Interviewer: How does a nanobody grip a patch of bacterial thioredoxin where acidic side chains, content to stay in water, lie beside hydrophobic ones on helices?

The target sequence is: MVLKFTDANFEDEVINSDMPVLVDFWAEWCGPCRMIAPIIERLAIDYLGQVKVGKLNVDENRETAIALGIMSIPTVMIFKDGKVLDTIIGYQPENVFREKIEKALKK

The starting nanobody is: QVQLVETGGGLVQPGGSLRLSCTASGFLFNLRSLTWYRQAPGKQRELVAVISPFNGKTNYTDSVRGRFTISRDNTKNMVYLQMNSLKPEDTAVYYCNVRKNNSWGQGTQVTVSS

Backbone model:
Amino acid sequence: MVLKFTDANFEDEVINSDMPVLVDFWAEWCGPCRMIAPIIERLAIDYLGQVKVGKLNVDENRETAIALGIMSIPTVMIFKDGKVLDTIIGYQPENVFREKIEKALKK
Amino acid sequence: QVQLVETGGGLVQPGGSLRLSCTASGFLFNLRSLTWYRQAPGKQRELVAVISPFNGKTNYTDSVRGRFTISRDNTKNMVYLQMNSLKPEDTAVYYCNVRKNNSWGQGTQVTVSS
């Protein structure tokens, strides 16, 4: 299940998480964001219990988007121990996301 | 790397005031709650005040409520503690930190004595 991240819950759900967190930054107007949505949904299922997977709407959650310097969407970030480990900008094939998730799990 | 530098401590008489400052780096400052702690000689480190990101909500331990004010400046990556009506029991080394960070700065000594 893809979680919903907001300005109100980002610190507790993402920054303070005990496991790695993948965050999909998107907006309603973003066509390419729809292209990666099926990938994000598969990752949420496949990594359940190992990686939190969720999305944050940048139009509805401007404080978090500004604080992270989100300049374009889609952007996907992987967090671990309160730090940004990897950033994936734009469309990428599914194996790129899986490789970065696996890197985060090894640490 | 997380770096926390506390300043502004000193020797003050009861009833006096001090303003502590903390410069923070090495983490996502704008997304984190910031906390002041203190440790008196022979005692465990205790929470003093916390300030949330974004909406700036604050909370205080009972012994300082109404006397201390925590604030933050996200443009300078600084957190402050304004301490008024100081009492001898406020004597401690004061530290700033974020949740789940195990590294501490040197702290700043506050001594309240007649």

Designer: The structures and binding effects here are a model's predictions, plausible but unmeasured. Numbering is sequential along each chain.

In the binder's CDR1 loop, Leu28 rests on target Leu68, and Leu31 sits among target Phe10, Ile15, Thr64, Ala67 and Leu68. Binder Arg32 and Ser33 meet target Glu11 through a salt bridge and hydrogen bonds, respectively. CDR2's Phe54 lies against target Asp7 and Glu63, while CDR3's Lys100 engages target Asp18 and the Asn16 backbone.

Interviewer: Would L28V+P53R be considered affinity-maturing?

Designer: No, predicted affinity erodes sharply. The binder's Leu28 shortens beside target Leu68, and Pro53, which grazes target Glu11, becomes large and flexible. No reliable binding pose emerges, so I cannot assign blame.

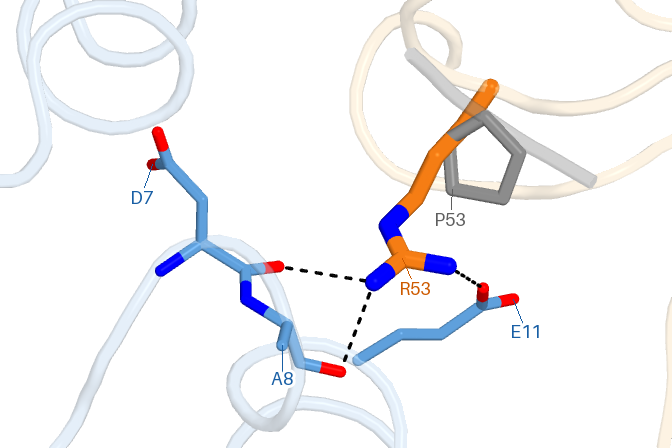
P53R near target Asp7, Ala8 and Glu11, with the old side chain gray, the new one orange and target residues blue. These views use one predicted model apiece and draw its polar contacts as dashes; a bond that most other predictions lack is treated as absent in the text.

Interviewer: Is binding preserved, improved or reduced following L31Y+S33N+F54K?

Designer: Greatly reduced, in the prediction. The binder's hydrophobic contact, its hydroxyl facing target Glu11 and its ring against target Asp7 all change together. The variant's placement is too uncertain to interpret.

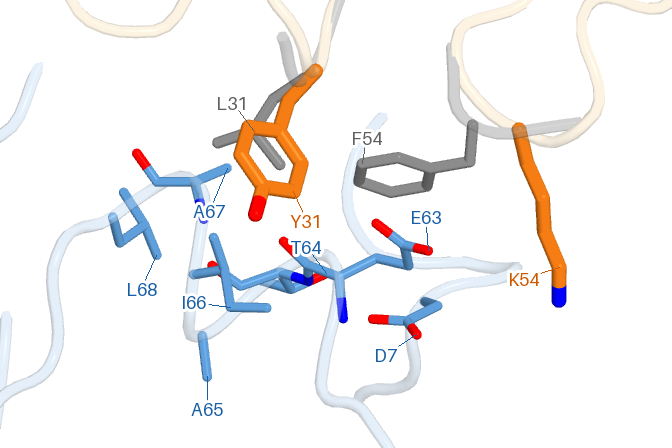
L31Y and F54K, laid onto the parent's pose, near target Asp7, Glu63, Thr64 and Leu68.

Interviewer: Estimate whether N30W+L31N improves, impairs or maintains binding.

Designer: It likely impairs it severely, and no dependable pose remains. Tryptophan adds bulk beside target Ala67, while asparagine offers a polar amide to target Phe10 and Leu68. Either could be costly.

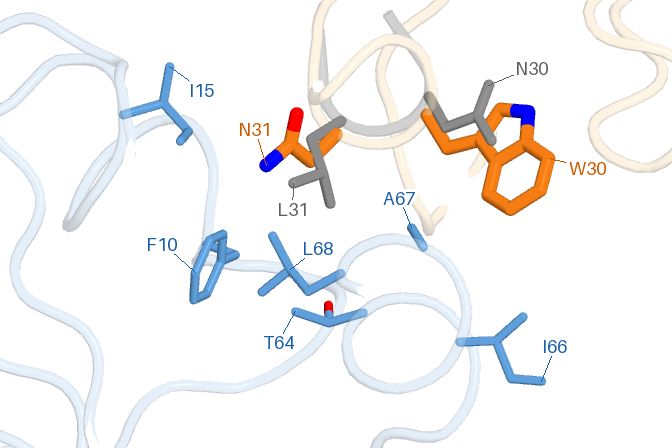
N30W+L31N near target Phe10, Ile15, Ala67 and Leu68.

Interviewer: Is N30L+L31M+S33N expected to keep, gain or lose binding?

Designer: It is likely to lose a great deal. Methionine is hydrophobic but more flexible than leucine, and asparagine replaces the hydroxyl bonded to target Glu11. Without a trustworthy pose, the effects stay entangled.

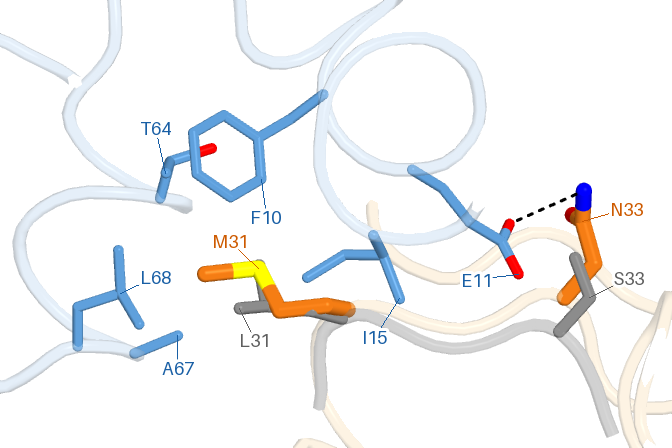
L31M and S33N near target Phe10, Glu11 and Leu68.

Interviewer: Would F54G mature affinity?

Designer: No, predicted affinity stays about flat, and the parent sequence stands. Phenylalanine covers target Asp7 and Glu63, whereas glycine only brushes Glu63. The ring seems dispensable in this background.

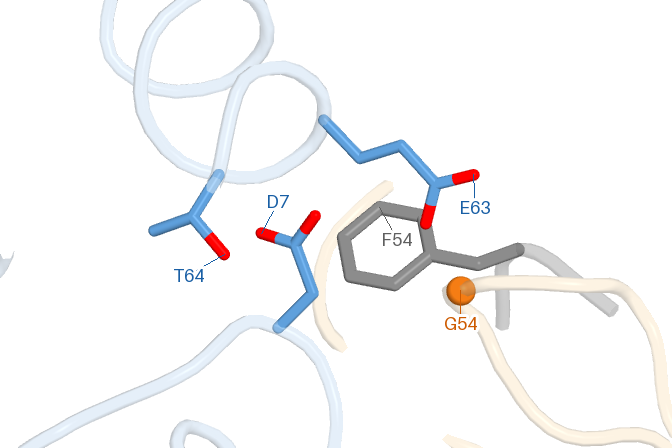
F54G beside target Asp7, Glu63 and Thr64.

Interviewer: Does L28M preserve, improve or reduce binding?

Designer: Modelled binding is roughly preserved. The side chain exchanges target Leu68 for Phe79 and Lys83 on the target's strands. That looks like an even trade, and it is not carried forward.

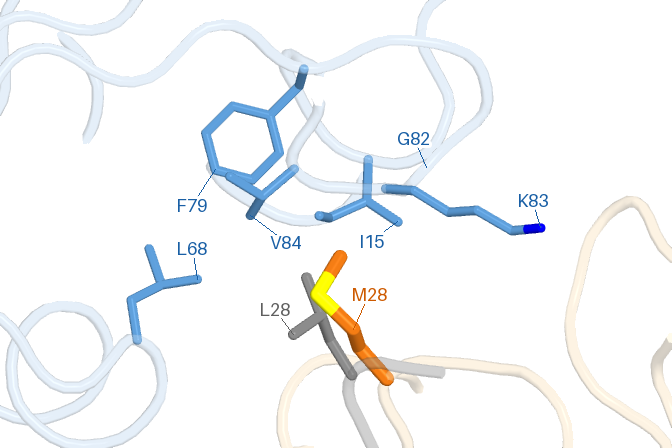
L28M among target Leu68, Phe79 and Lys83.

Interviewer: What is your estimate for N30L: improved, impaired or maintained binding?

Designer: Likely improved. Asparagine scarcely reaches target Ala67, but leucine settles against it, plausibly extending the hydrophobic contact beside binder Leu31. N30L enters the parent sequence, although it also appears in the earlier losing triple: a combination can hide a useful mutation.

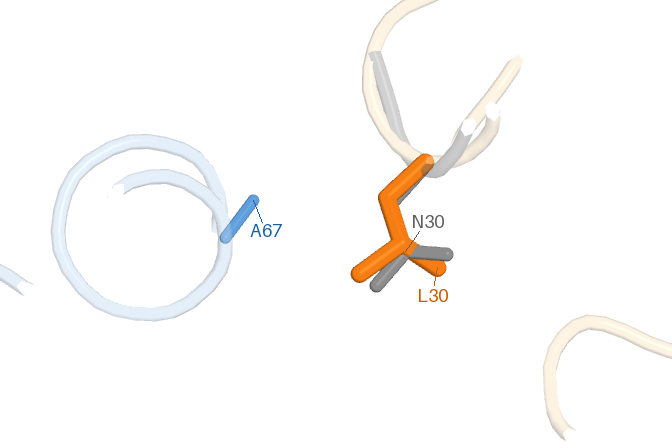
N30L beside target Ala67.

Interviewer: Should L31I+F54D keep, gain or lose binding?

Designer: It is likely to lose heavily, with no credible pose. Isoleucine branches nearer the backbone than leucine and may fit poorly against target Phe10. Aspartate may also be repelled by target Asp7 and Glu63.

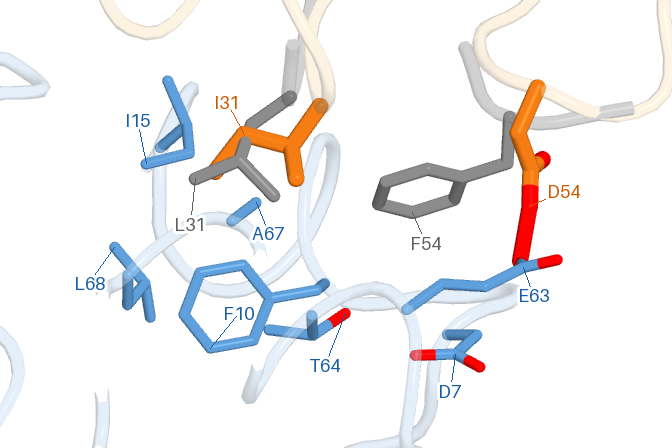
L31I+F54D near target Asp7, Phe10, Glu63 and Leu68.

Interviewer: Would S33A count as affinity-maturing?

Designer: No, it erodes predicted affinity. The backbone still bonds to target Glu11, but the side-chain hydrogen bond disappears, suggesting that the hydroxyl matters. Elsewhere, binder Arg32 gains packing against Glu11, and binder Phe54 loses its contact with target Asp7.

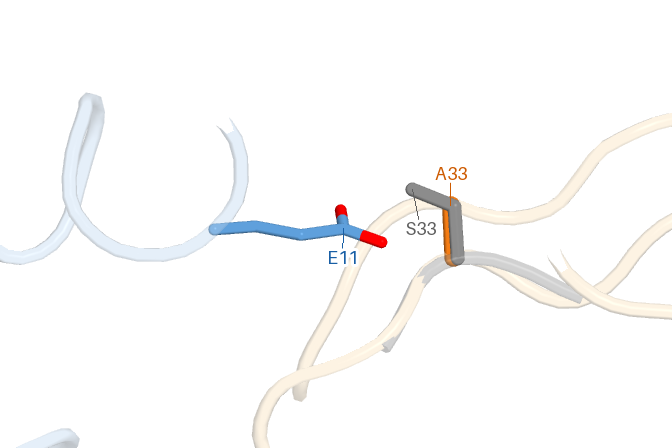
S33A beside target Glu11.

Interviewer: Is binding preserved, improved or reduced after L28D+L31I+S33G?

Designer: Predicted binding is much reduced, and the pose is unresolved. The binder gains a charge near hydrophobic target Leu68 and Phe79, reshapes its Leu31, and drops the hydroxyl serving target Glu11. Any of these might contribute.

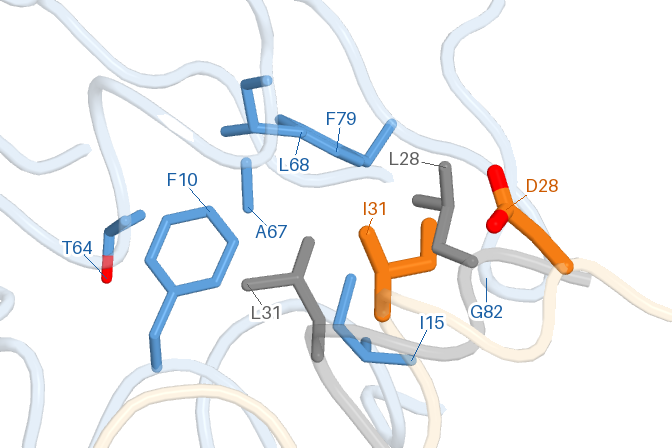
L28D and L31I near target Phe10, Ile15, Leu68 and Phe79.

Interviewer: Estimate the effect of L31R+S33Y on binding.

Designer: It likely impairs it greatly. Arginine brings charge to the hydrophobic patch around target Phe10, and tyrosine brings bulk beside target Glu11. Both are only suspects, since the variant has no convincing placement.

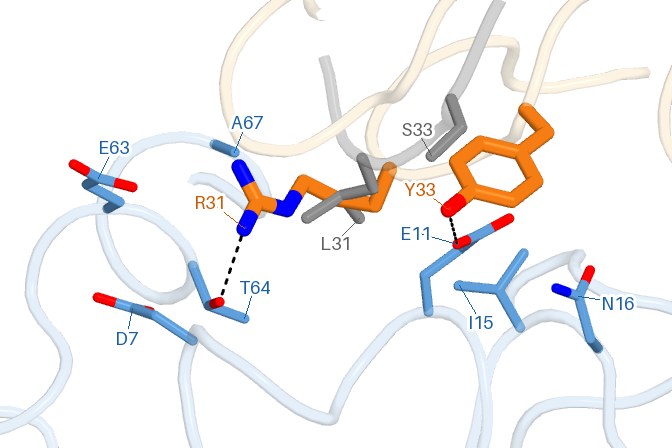
L31R+S33Y near target Glu11, Ile15, Thr64 and Ala67.

Interviewer: Is N55K+R99K expected to keep, gain or lose binding?

Designer: It is likely to gain, and both mutations join the parent sequence. Binder position 55 makes no lasting contact before or after. Binder Arg99 forms a salt bridge with target Asp12, whereas Lys99 merely skims target Asp12 and Asn16. The contacts do not explain this gain.

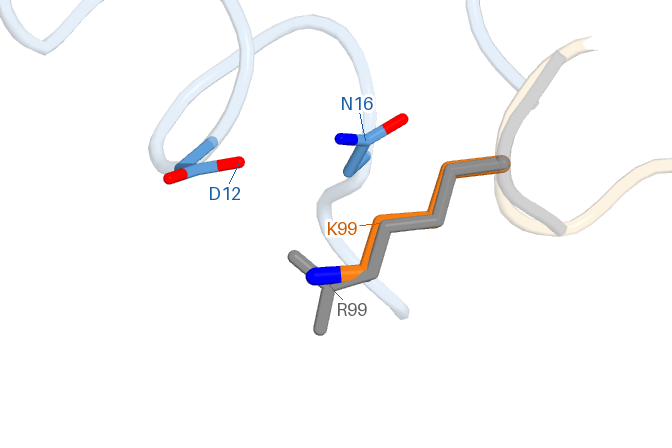
R99K near target Asp12 and Asn16.

Interviewer: Would S33Y alone mature affinity?

Designer: No, computed affinity falls steeply. Tyrosine retains the backbone bond to target Glu11 but loses the side-chain bond, probably because its hydroxyl sits too far out. Binder Leu31 also loses its packing against target Ile15. New contacts, binder Arg32 packing against Glu11 and binder Lys99 pairing with target Asp12, apparently cannot compensate.

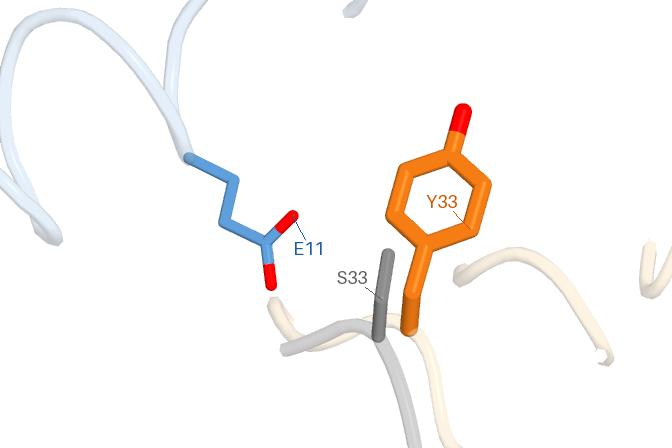
S33Y beside target Glu11.

Interviewer: Is binding preserved, improved or reduced with S33T+K57E+N102P?

Designer: Improved, by prediction, and all three enter the parent sequence. Threonine keeps serine's backbone and side-chain bonds to target Glu11 while adding a methyl group. Binder positions 57 and 102 have no persistent target contact either way, and binder Leu31 gives up target Ile15. No new contact accounts for the gain, and no single mutation can take the credit.

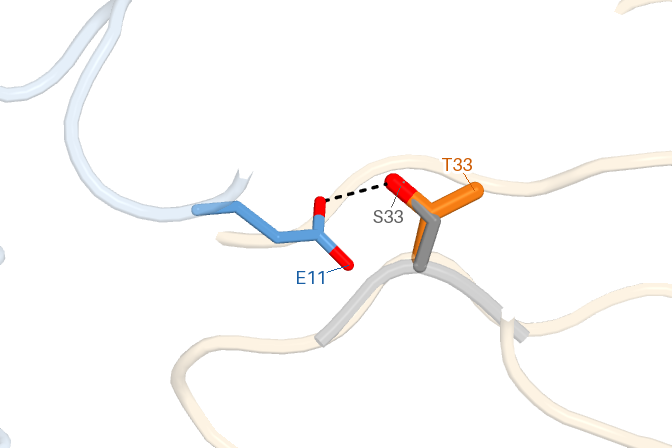
S33T beside target Glu11.

Interviewer: Estimate whether L31Y+R32L+T33S improves, impairs or maintains binding.

Designer: It likely impairs it badly, leaving no reliable pose. Leucine cannot reproduce binder Arg32's salt bridge to target Glu11 or its hydrogen bond to target Asn16. However, binder position 31 grows and 33 reverts simultaneously, so arginine's share is unknown.

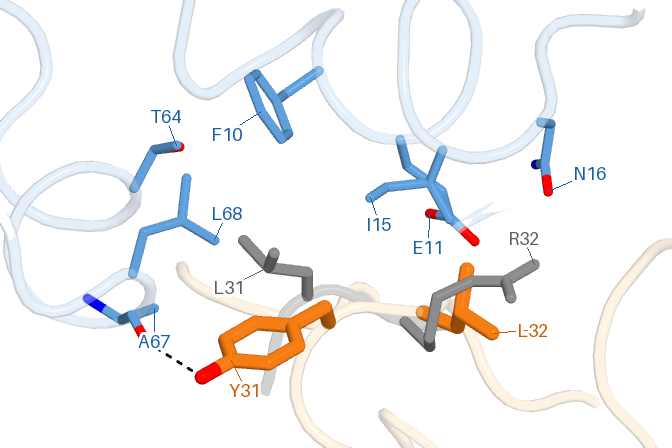
L31Y and R32L near target Phe10, Glu11, Asn16 and Leu68.

Interviewer: Do you expect L31Q+T33S+K100R to keep, gain or lose binding?

Designer: I expect a large loss. Binder Gln31 touches target Phe10 and Ile15 but lacks leucine's contacts with Thr64, Ala67 and Leu68. Binder Ser33 still bonds to target Glu11, and Arg100 keeps the salt bridge to target Asp18 but not the bond to the Asn16 backbone. The binder also loses Arg32's salt bridge and Phe54's contact with target Asp7, so the damage may be distributed.

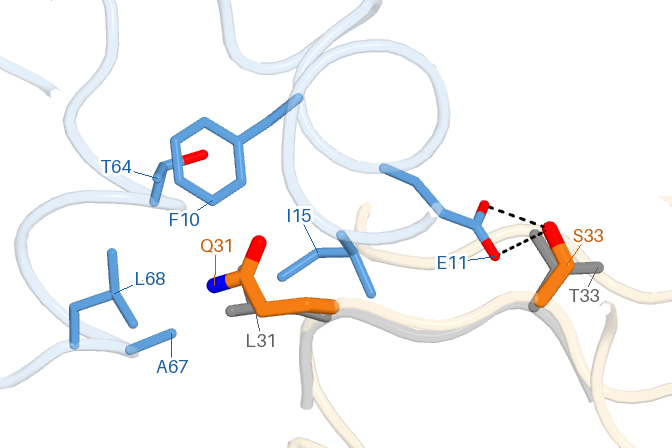
L31Q and T33S near target Phe10, Glu11, Ile15 and Leu68.

Interviewer: Would L31Y by itself be affinity-maturing?

Designer: No, predicted affinity drops drastically, and this mutation alone leaves the pose unresolved. Leucine nestles among target Phe10, Thr64, Ala67 and Leu68, where tyrosine may be too large. Since variants carrying isoleucine or methionine also lose, albeit alongside other mutations, I infer that shape matters as well as hydrophobicity.

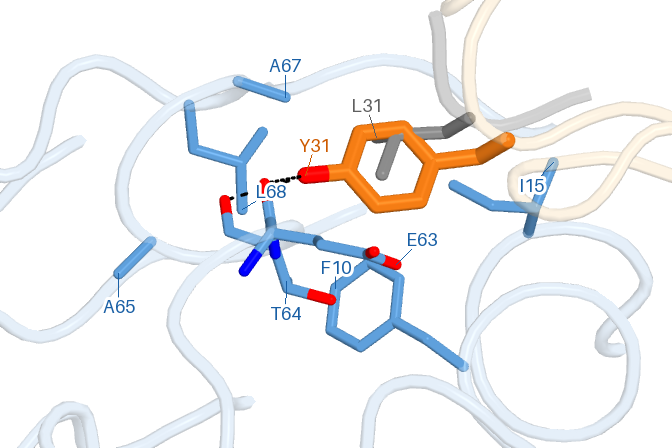
L31Y among target Phe10, Thr64, Ala67 and Leu68.

Interviewer: Does F54P leave binding preserved, improved or reduced?

Designer: Strongly reduced, in the model. Proline still meets target Asp7 and Glu63 but misses Thr64. Farther away, binder Lys100 loses its bonds to target Asn16 and Asp18, although binder Lys99 pairs with target Asp12. Because glycine is tolerated here in the starting sequence, proline's backbone constraint seems a likelier cause than the missing ring.

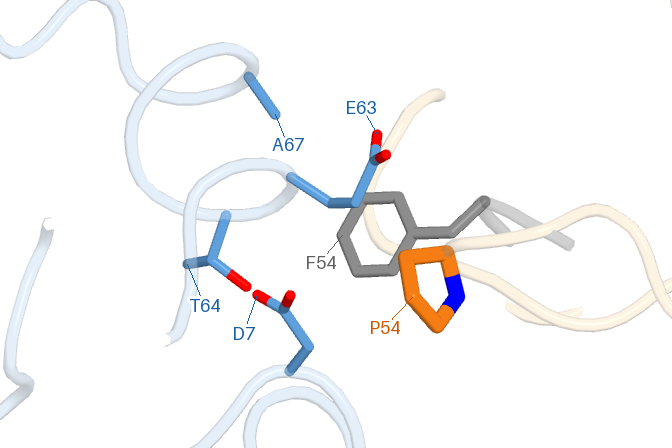
F54P near target Asp7, Glu63 and Thr64.

Interviewer: What do you estimate L28F+F54L does to binding?

Designer: It likely impairs it greatly. Binder Leu28 only grazes the target in this parent, whereas Phe28 presses against target Leu68 and Val84. Binder Leu54 keeps target Asp7 and Glu63 but loses Thr64, and binder Lys99 gains a salt bridge to target Asp12. These contacts do not explain so large a drop.

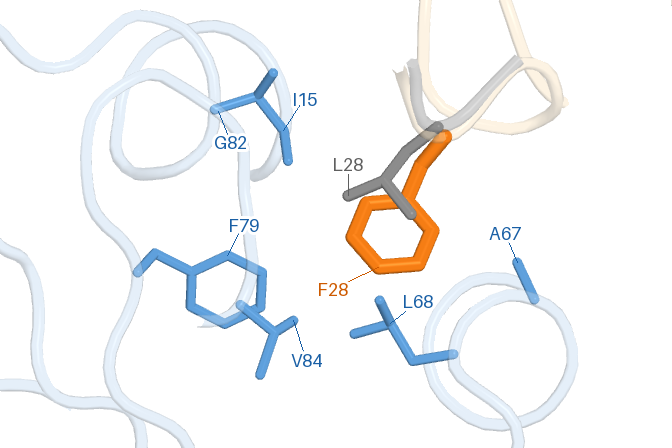
L28F near target Leu68, Phe79 and Val84.

Interviewer: Which design comes out best overall?

Designer: The one carrying N30L+S33T+N55K+K57E+R99K+N102P. Its predicted binding is far better than the starting nanobody's, and its interface is modelled with confidence.

Its sequence is: QVQLVETGGGLVQPGGSLRLSCTASGFLFLLRTLTWYRQAPGKQRELVAVISPFKGETNYTDSVRGRFTISRDNTKNMVYLQMNSLKPEDTAVYYCNVKKNPSWGQGTQVTVSS

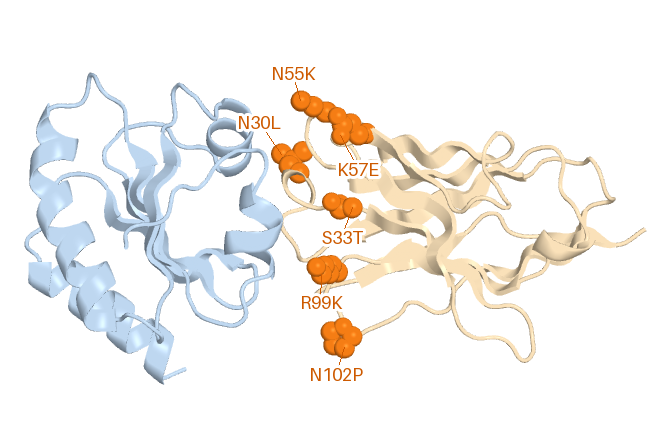
The final complex, with thioredoxin pale blue, the nanobody pale orange and side chains that differ from the start as orange spheres.

Interviewer: What does this target want from a binder?

Designer: The predictions favor a closely fitted hydrophobic contact flanked by partners for the target's acidic residues. On the binder, that means leucine at 31 against target Phe10, Thr64, Ala67 and Leu68, with another leucine at 30 covering Ala67. Target Glu11 is best served by binder Arg32 and a small hydroxyl side chain at 33, threonine in the best design. Binder Lys100 engages target Asn16 and Asp18, and binder Phe54 covers target Asp7, Glu63 and Thor64, though its ring may be optional.

The predictions disfavor replacing binder Leu31, removing the hydroxyl or adding a large ring at 33, and placing proline at 54. None of the replacements at binder position 28 shows a benefit, and a salt bridge to target Asp12 is no sign in itself of better predicted binding.